The target is a YARHG domain-containing protein.

Target sequence: MKTGRFIALAGALLTFSSAAYADCYEVFGCTERDRFNFEQLANGPNCEFLYMMRNRIYQQHQYCFKTARAIATLGNDNCRFNDVNQVPLSGVERANAATILQVEHAKGCPE

Starting minibinder sequence: MKKLKKLAEKGKFEELLKELKKMPDYEAAEKALKILLKATKNKQKKMAIKFFLKLMKEYFERKSR

Here is the predicted structure of the unmutated complex.
Amino acid sequence: MKTGRFIALAGALLTFSSAAYADCYEVFGCTERDRFNFEQLANGPNCEFLYMMRNRIYQQHQYCFKTARAIATLGNDNCRFNDVNQVPLSGVERANAATILQVEHAKGCPE
Amino acid sequence: MKKLKKLAEKGKFEELLKELKKMPDYEAAEKALKILLKATKNKQKKMAIKFFLKLMKEYFERKSR
């Protein structure tokens, strides 16, 4: 009885922490945890979805978008960081954002 | 629903998202998205529609605060 309560509480905290912020895609994984594969991105999502995927990473860290396209798509509600360099992305998130942008460029996606 | 189906078929996801945000609440957006999900067999479009369920839940939760 005593050890069961502690294990359950610890498990609930870990689950809440890992699920609260990251976007997770069936094919690619979670933006915070899994490195996205260039070829899978190039062969799957269209330009508009790639744009959303990339900017969601920044939105979830409260980036204040500057372009009209990003504001119209995702909004600036409760944004905090005006400087992209201050946005607290993890190394995995930075790599995923960069990979998605490289795919957008390779596909000739509009800016 | 005809407009939403056309946008999803054409992959016009930015416009689809804009139309979903005009709905009165999450329940309306969810109903529309579940209809789109049942109507499409394309794996990549299914992934986008499932993702929009999450986006719309967050959007309407922010509006209700």

All structures and binding effects here are computed rather than measured, and may be mistaken.

## Mutant 1: Lys43Arg and Leu55Val

With Lys43Arg and Leu55Val, both in the binder's helix 4, predicted affinity decreases sharply. Arg43 only grazes target Val27, where lysine had no stable contact, and Val55 still lies against target Arg56. The shorter, β-branched valine may fill that space less well or weaken the helix, but the contacts show no clear cause. The starting design remains the current lead.

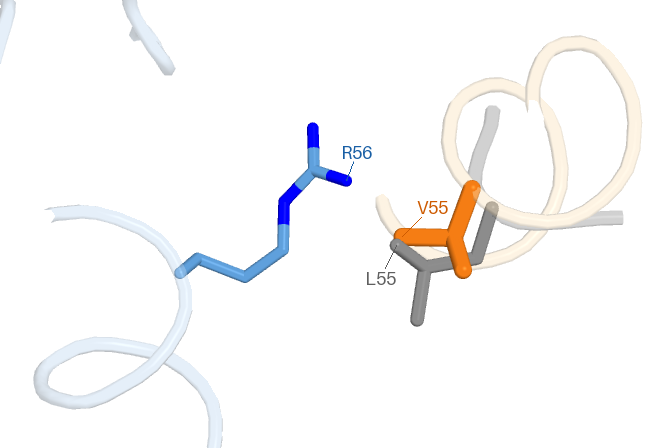
Leu55Val beside target Arg56, with the old side chain in gray, the new one in orange and the target in blue. In every panel, a dashed line is a polar contact in that particular model; the discussion ignores those that don't recur across predictions.

## Mutant 2: Lys12Glu

Lys12Glu reverses a charge in the binder loop before helix 2 and leaves predicted affinity about the same. Either side chain only brushes target Glu48, which probably explains why the charge matters so little. The mutation is not kept.

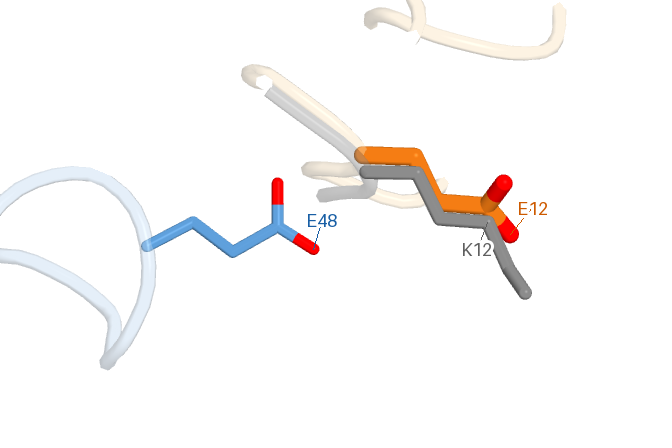
Lys12Glu near target Glu48.

## Mutant 3: Gly11Ala and Glu14Lys

The pairing of Gly11Ala and Glu14Lys comes out far behind in the prediction, with no reliable placement of the binder. In the current lead, loop residue Gly11 makes a backbone hydrogen bond to target Asn46, while Glu14 in helix 2 forms a salt bridge with target Arg69. Lysine would turn that attraction into repulsion, and alanine may strain the loop. Either could be responsible, and both are dropped.

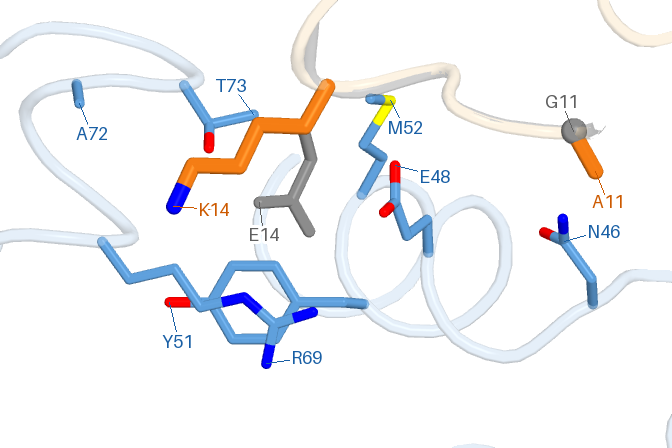
Glu14Lys and Gly11Ala laid onto the earlier design's pose, with target Asn46, Glu48 and Arg69.

## Mutant 4: Glu14Tyr

The modelled interface deteriorates with Glu14Tyr. Tyrosine keeps the backbone hydrogen bond to target Glu48 and adds packing against target Tyr51, but the salt bridge to target Arg69 becomes a hydrogen bond. Binder Lys21, Phe51 and Leu55 also lose contacts. The charge pair seems worth more than the added aromatic surface, even with the target's acidic Glu48 nearby, and the glutamate stays.

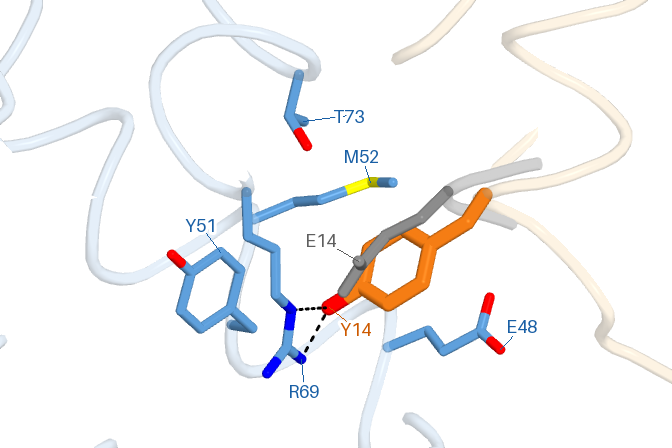
Glu14Tyr among target Glu48, Tyr51, Met52 and Arg69.

## Mutant 5: Glu58Lys

Glu58Lys, in binder helix 4, causes a large decrease in predicted affinity. The original glutamate forms a salt bridge with target Arg56, whereas the mutant has no dependable bound arrangement. Setting a positive charge against that arginine is the likely problem. The current lead is unchanged.

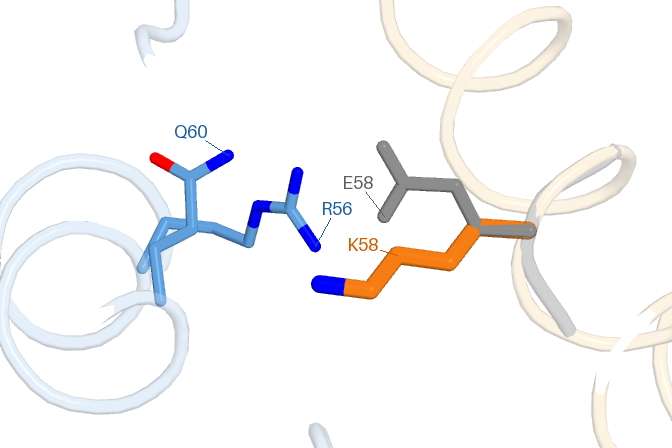
Glu58Lys superimposed on the earlier design's pose, beside target Arg56 and Gln60.

## Mutant 6: Glu14His and Lys43Arg

Combining Glu14His with Lys43Arg puts the mutant far behind in the prediction. Histidine packs against target Ala72 and Thr73 and hydrogen-bonds to the latter, giving up glutamate's contacts with target Arg69 and Met52. Binder Arg43 merely skims target Glu26 and Val27. The lost salt bridge is a plausible cause, though the arginine's share is unknown. Neither mutation is retained.

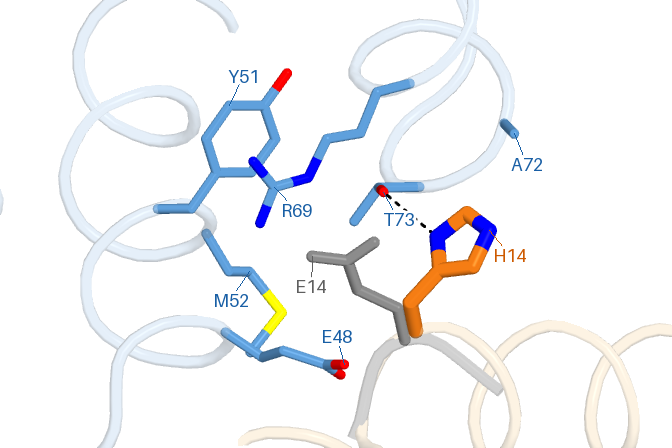
Glu14His with target Glu48, Arg69, Ala72 and Thr73.

## Mutant 7: Phe51Val

When binder helix 4 carries Phe51Val, the modelled interface deteriorates severely. The phenylalanine ring rests against target Asp23, Tyr25, Phe49 and Arg56, and without it the binder cannot be placed with confidence. Valine is probably too small to span this patch, so phenylalanine stays.

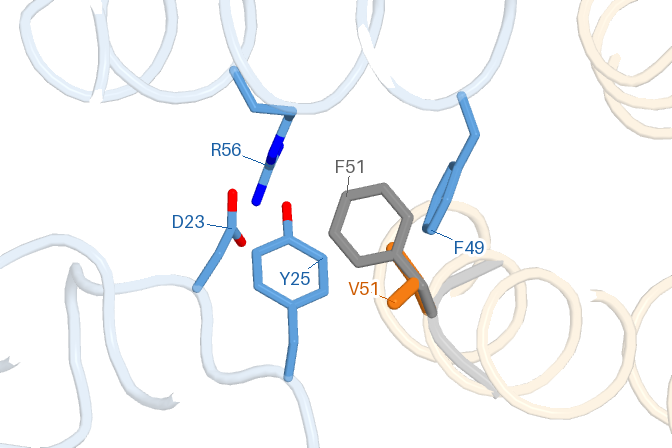
Phe51Val laid onto the earlier design's pose, among target Asp23, Tyr25, Phe49 and Arg56.

## Mutant 8: Glu14Asp and Phe52Leu

Predicted affinity decreases steeply with Glu14Asp and Phe52Leu. Aspartate keeps the charge but is a carbon shorter, and no longer reaches target Arg69 or Met52 while remaining near the like-charged target Glu48. Binder Leu52, in helix 4, still touches target Met52, but binder Phe13 and Phe51 lose target Phe49 and Asp23, respectively. This suggests that the acid's reach matters, although the leucine may contribute. Both mutations are discarded.

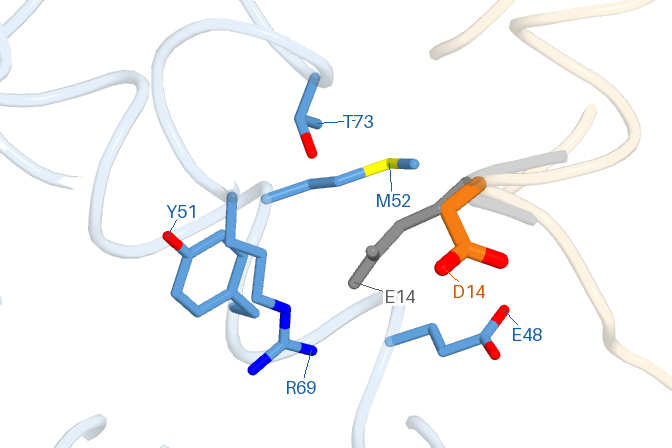
Glu14Asp near target Glu48, Met52 and Arg69.

## Mutant 9: Glu58Ile

Glu58Ile comes out far behind the current lead in the prediction and is set aside. Isoleucine hardly reaches target Arg56 and cannot replace the salt bridge. Binder Leu55 also loses that arginine, and binder Lys54 loses its hydrogen bond to the backbone of target Ala22. Since a neutral replacement is costly as well as a positive one, the acid itself appears important.

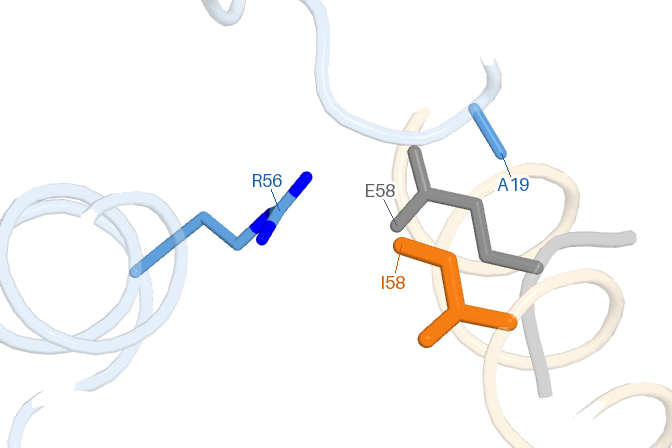
Glu58Ile with target Ala19 and Arg56.

## Mutant 10: Gln44His

With Gln44His in binder helix 4, predicted affinity increases. Glutamine lies against Gly44 in a target loop, and histidine extends that contact to the neighbouring Pro45. Binder Lys43 also settles against target Val27. A flat ring plausibly suits the exposed backbone and proline ring of this loop better than a flexible amide does. This mutant becomes the current lead.

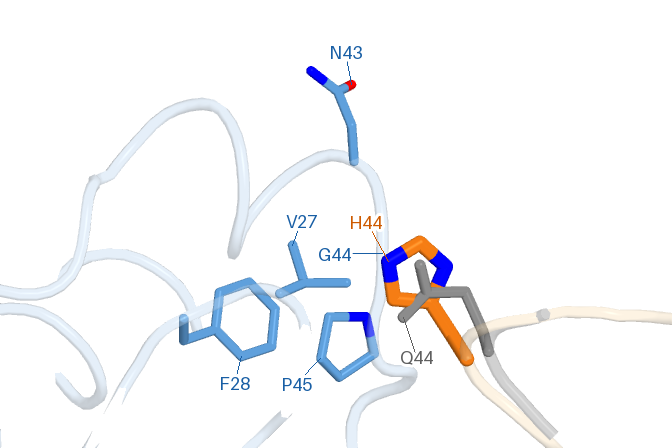
Gln44His beside target Val27, Gly44 and Pro45.

## Mutant 11: Met47Gln

Met47Gln, a turn further along helix 4, comes out roughly level in the prediction. Methionine nestles among target Tyr25, Val27, Phe28 and Phe49. Glutamine keeps Tyr25 and Phe49 from that group and adds a hydrogen bond to the backbone of target Glu26. The polar bond may offset the lost hydrophobic packing. The current lead keeps methionine.

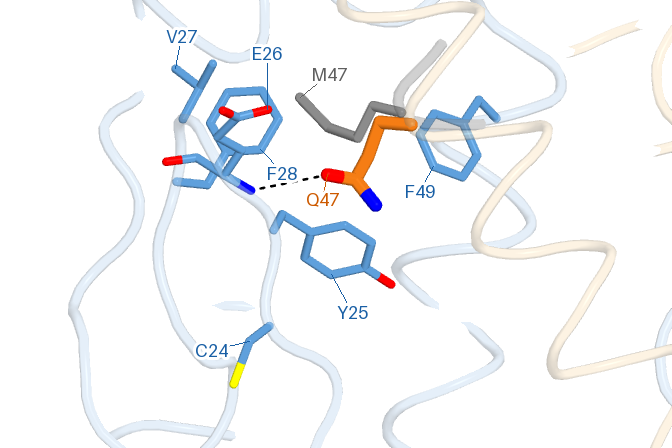
Met47Gln among target Tyr25, Glu26, Val27, Phe28 and Phe49.

## Mutant 12: Lys12Glu and Lys18Glu

Together, Lys12Glu and Lys18Glu make little difference to predicted affinity. Binder position 12 still has only a glancing contact with target Glu48, and position 18 in helix 2 makes no lasting contact with either side chain. Both seem too peripheral for charge to count, and neither mutation is carried forward.

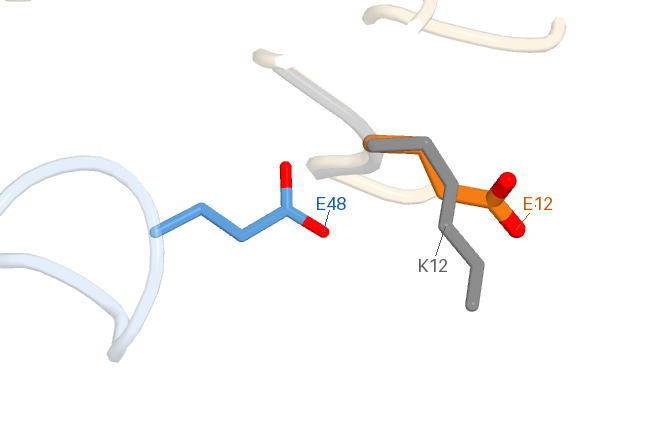
Lys12Glu alongside target Glu48.

## Mutant 13: Phe51Leu

Phe51Leu brings a large decrease in predicted affinity, and no trustworthy bound structure emerges. In the current lead, the ring contacts target Tyr25, Phe49 and Arg56. Leucine is larger than valine but still lacks a flat aromatic face to offer those rings and the arginine. Hydrophobicity alone appears insufficient, and phenylalanine remains.

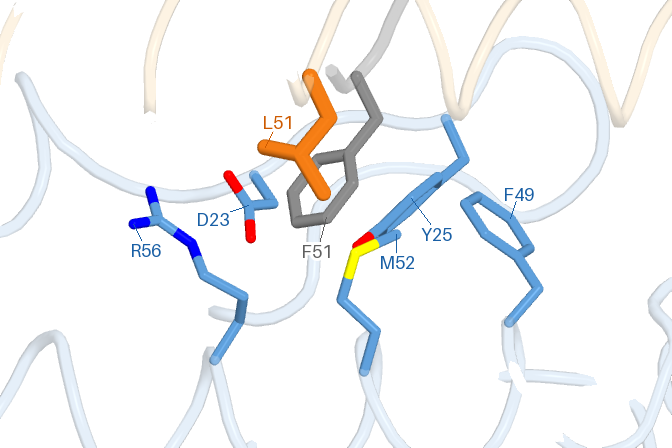
Phe51Leu with target Tyr25, Phe49, Met52 and Arg56.

## Mutant 14: Gly11Val

Under Gly11Val, the modelled interface deteriorates badly. The backbone hydrogen bond to target Asn46 survives, but binder Glu14 and Leu55 lose the packing they have in the current lead against target Met52 and Leu74, respectively. Glycine allows backbone angles that valine resists, so a strained loop may shift the binder's fit. Glycine is retained.

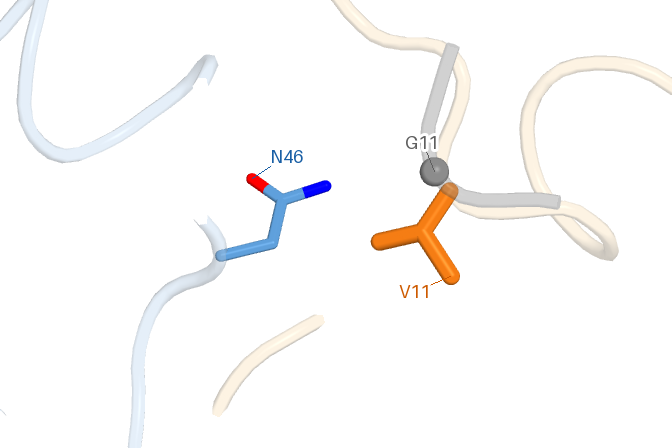
Gly11Val next to target Asn46.

## Mutant 15: Met47Gln and Lys54Arg

Predicted affinity holds about steady when Met47Gln is joined by Lys54Arg, also in helix 4. Glutamine again trades some packing for a hydrogen bond to the backbone of target Glu26. Arginine preserves the salt bridge with target Asp23, losing both the bond to target Ala22 and the unfavourable closeness to target Arg56. These exchanges may cancel, and the current lead stands.

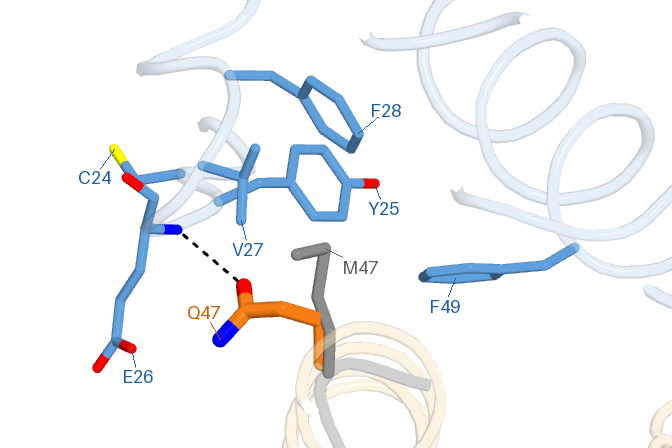
Met47Gln near target Tyr25, Glu26 and Phe49.

## Mutant 16: Leu17Val and Phe52Ile

The mutant carrying Leu17Val in helix 2 and Phe52Ile in helix 4 comes out ahead in the prediction. Beforehand, both binder side chains lie against target Met52. Afterwards, Val17 touches target Thr73 and Ile52 has no persistent target contact. Binder Glu14, Met47 and Leu55 also shed some packing, so the contacts do not readily explain the gain.

Smaller side chains may let the helices settle differently, since binder Phe51 now reaches target Met52. Neither mutation can be credited alone. Both join Gln44His in the current lead.

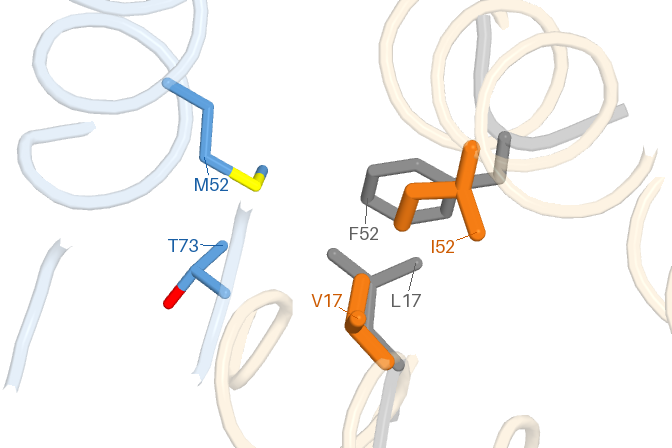
Leu17Val and Phe52Ile with target Met52 and Thr73.

## Mutant 17: Phe51Tyr

Phe51Tyr adds a hydroxyl to the binder's ring, and predicted affinity decreases greatly. Phenylalanine sits among target Tyr25, Phe49, Met52 and Arg56, while the tyrosine mutant finds no convincing position on the target. The site may lack room or a hydrogen-bond partner for the hydroxyl. With the valine and leucine results, this points to a close fit around phenylalanine, which stays.

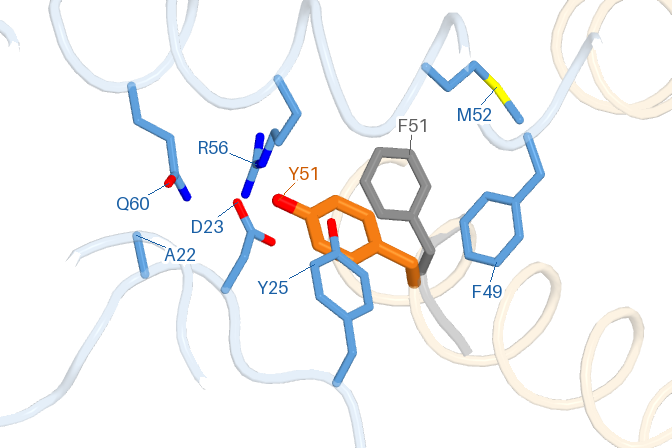
Phe51Tyr overlaid on the earlier design's pose, among target Tyr25, Phe49, Met52 and Arg56.

## Mutant 18: Lys54Arg

On its own, Lys54Arg is about even with the current lead in the prediction. Both side chains form a salt bridge with target Asp23, and arginine's avoidance of target Arg56 brings no evident benefit. Either positive residue seems to serve, and lysine is kept.

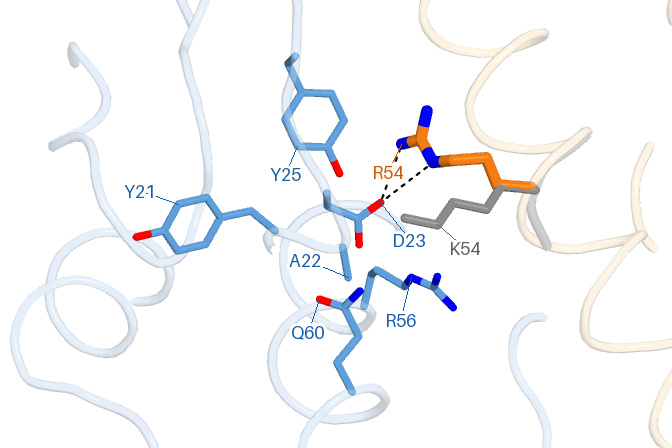
Lys54Arg near target Ala22, Asp23 and Arg56.

## Mutant 19: Lys21Trp and Lys54Asn

With Lys21Trp in helix 2 and Lys54Asn, the modelled interface deteriorates. Tryptophan spreads over target Thr73, Leu74 and Gly75 but forfeits lysine's hydrogen bonds to the backbone of target Ala72 and Thr73. Asparagine loses the salt bridge to target Asp23, and binder Phe13 no longer rests against target Glu48. The new packing apparently fails to repay the lost polar contacts, though the mutations' effects cannot be separated. Neither is adopted.

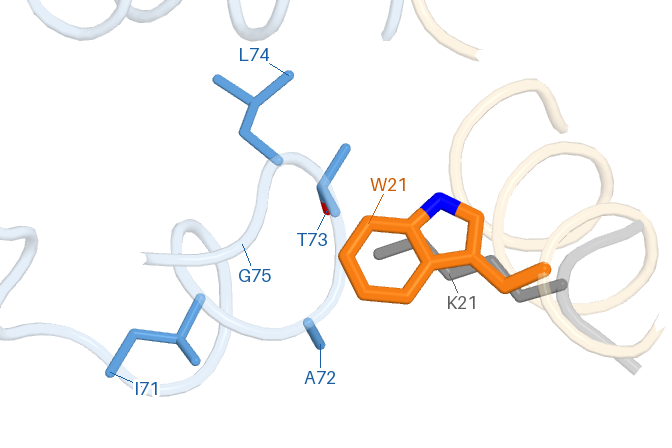
Lys21Trp beside target Ala72, Thr73, Leu74 and Gly75.

## The resulting design

The best design overall is mutant 16, which carries Leu17Val, Gln44His and Phe52Ile. It comes out far ahead of the starting design in the prediction, with a confidently modelled interface.

Final sequence: MKKLKKLAEKGKFEELVKELKKMPDYEAAEKALKILLKATKNKHKKMAIKFILKLMKEYFERKSR

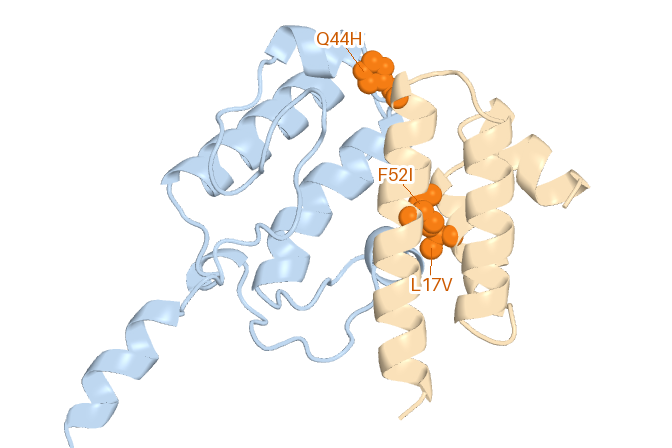
The whole final complex, with the target in pale blue, the binder in pale orange and the side chains that differ from the start as orange spheres.

## What this target wants from a binder

The predictions favour a hydrophobic centre flanked by salt bridges. Binder Phe13, Met47, Ala48 and Phe51 gather around target Phe49. Binder position 51 calls for phenylalanine over valine, leucine or tyrosine, whereas position 47 also accepts glutamine. Binder Glu14 and Glu58 pair with target Arg69 and Arg56, respectively, and every mutant replacing either has lower predicted affinity. Lysine or arginine at binder position 54 complements target Asp23.

Around this centre, the predictions favour glycine at binder position 11, histidine at 44 against the target's Gly44 and Pro45, and binder Val17 and Ile52 as a pair. Binder Lys21 and Leu55 are sensible to keep, although each is changed only alongside another mutation. Reversing the charge at binder positions 12 and 18 offers no predicted gain. The main things to avoid are bulk at the loop glycine, alterations to the binder's Phe51 ring, and giving up a salt bridge for extra packing.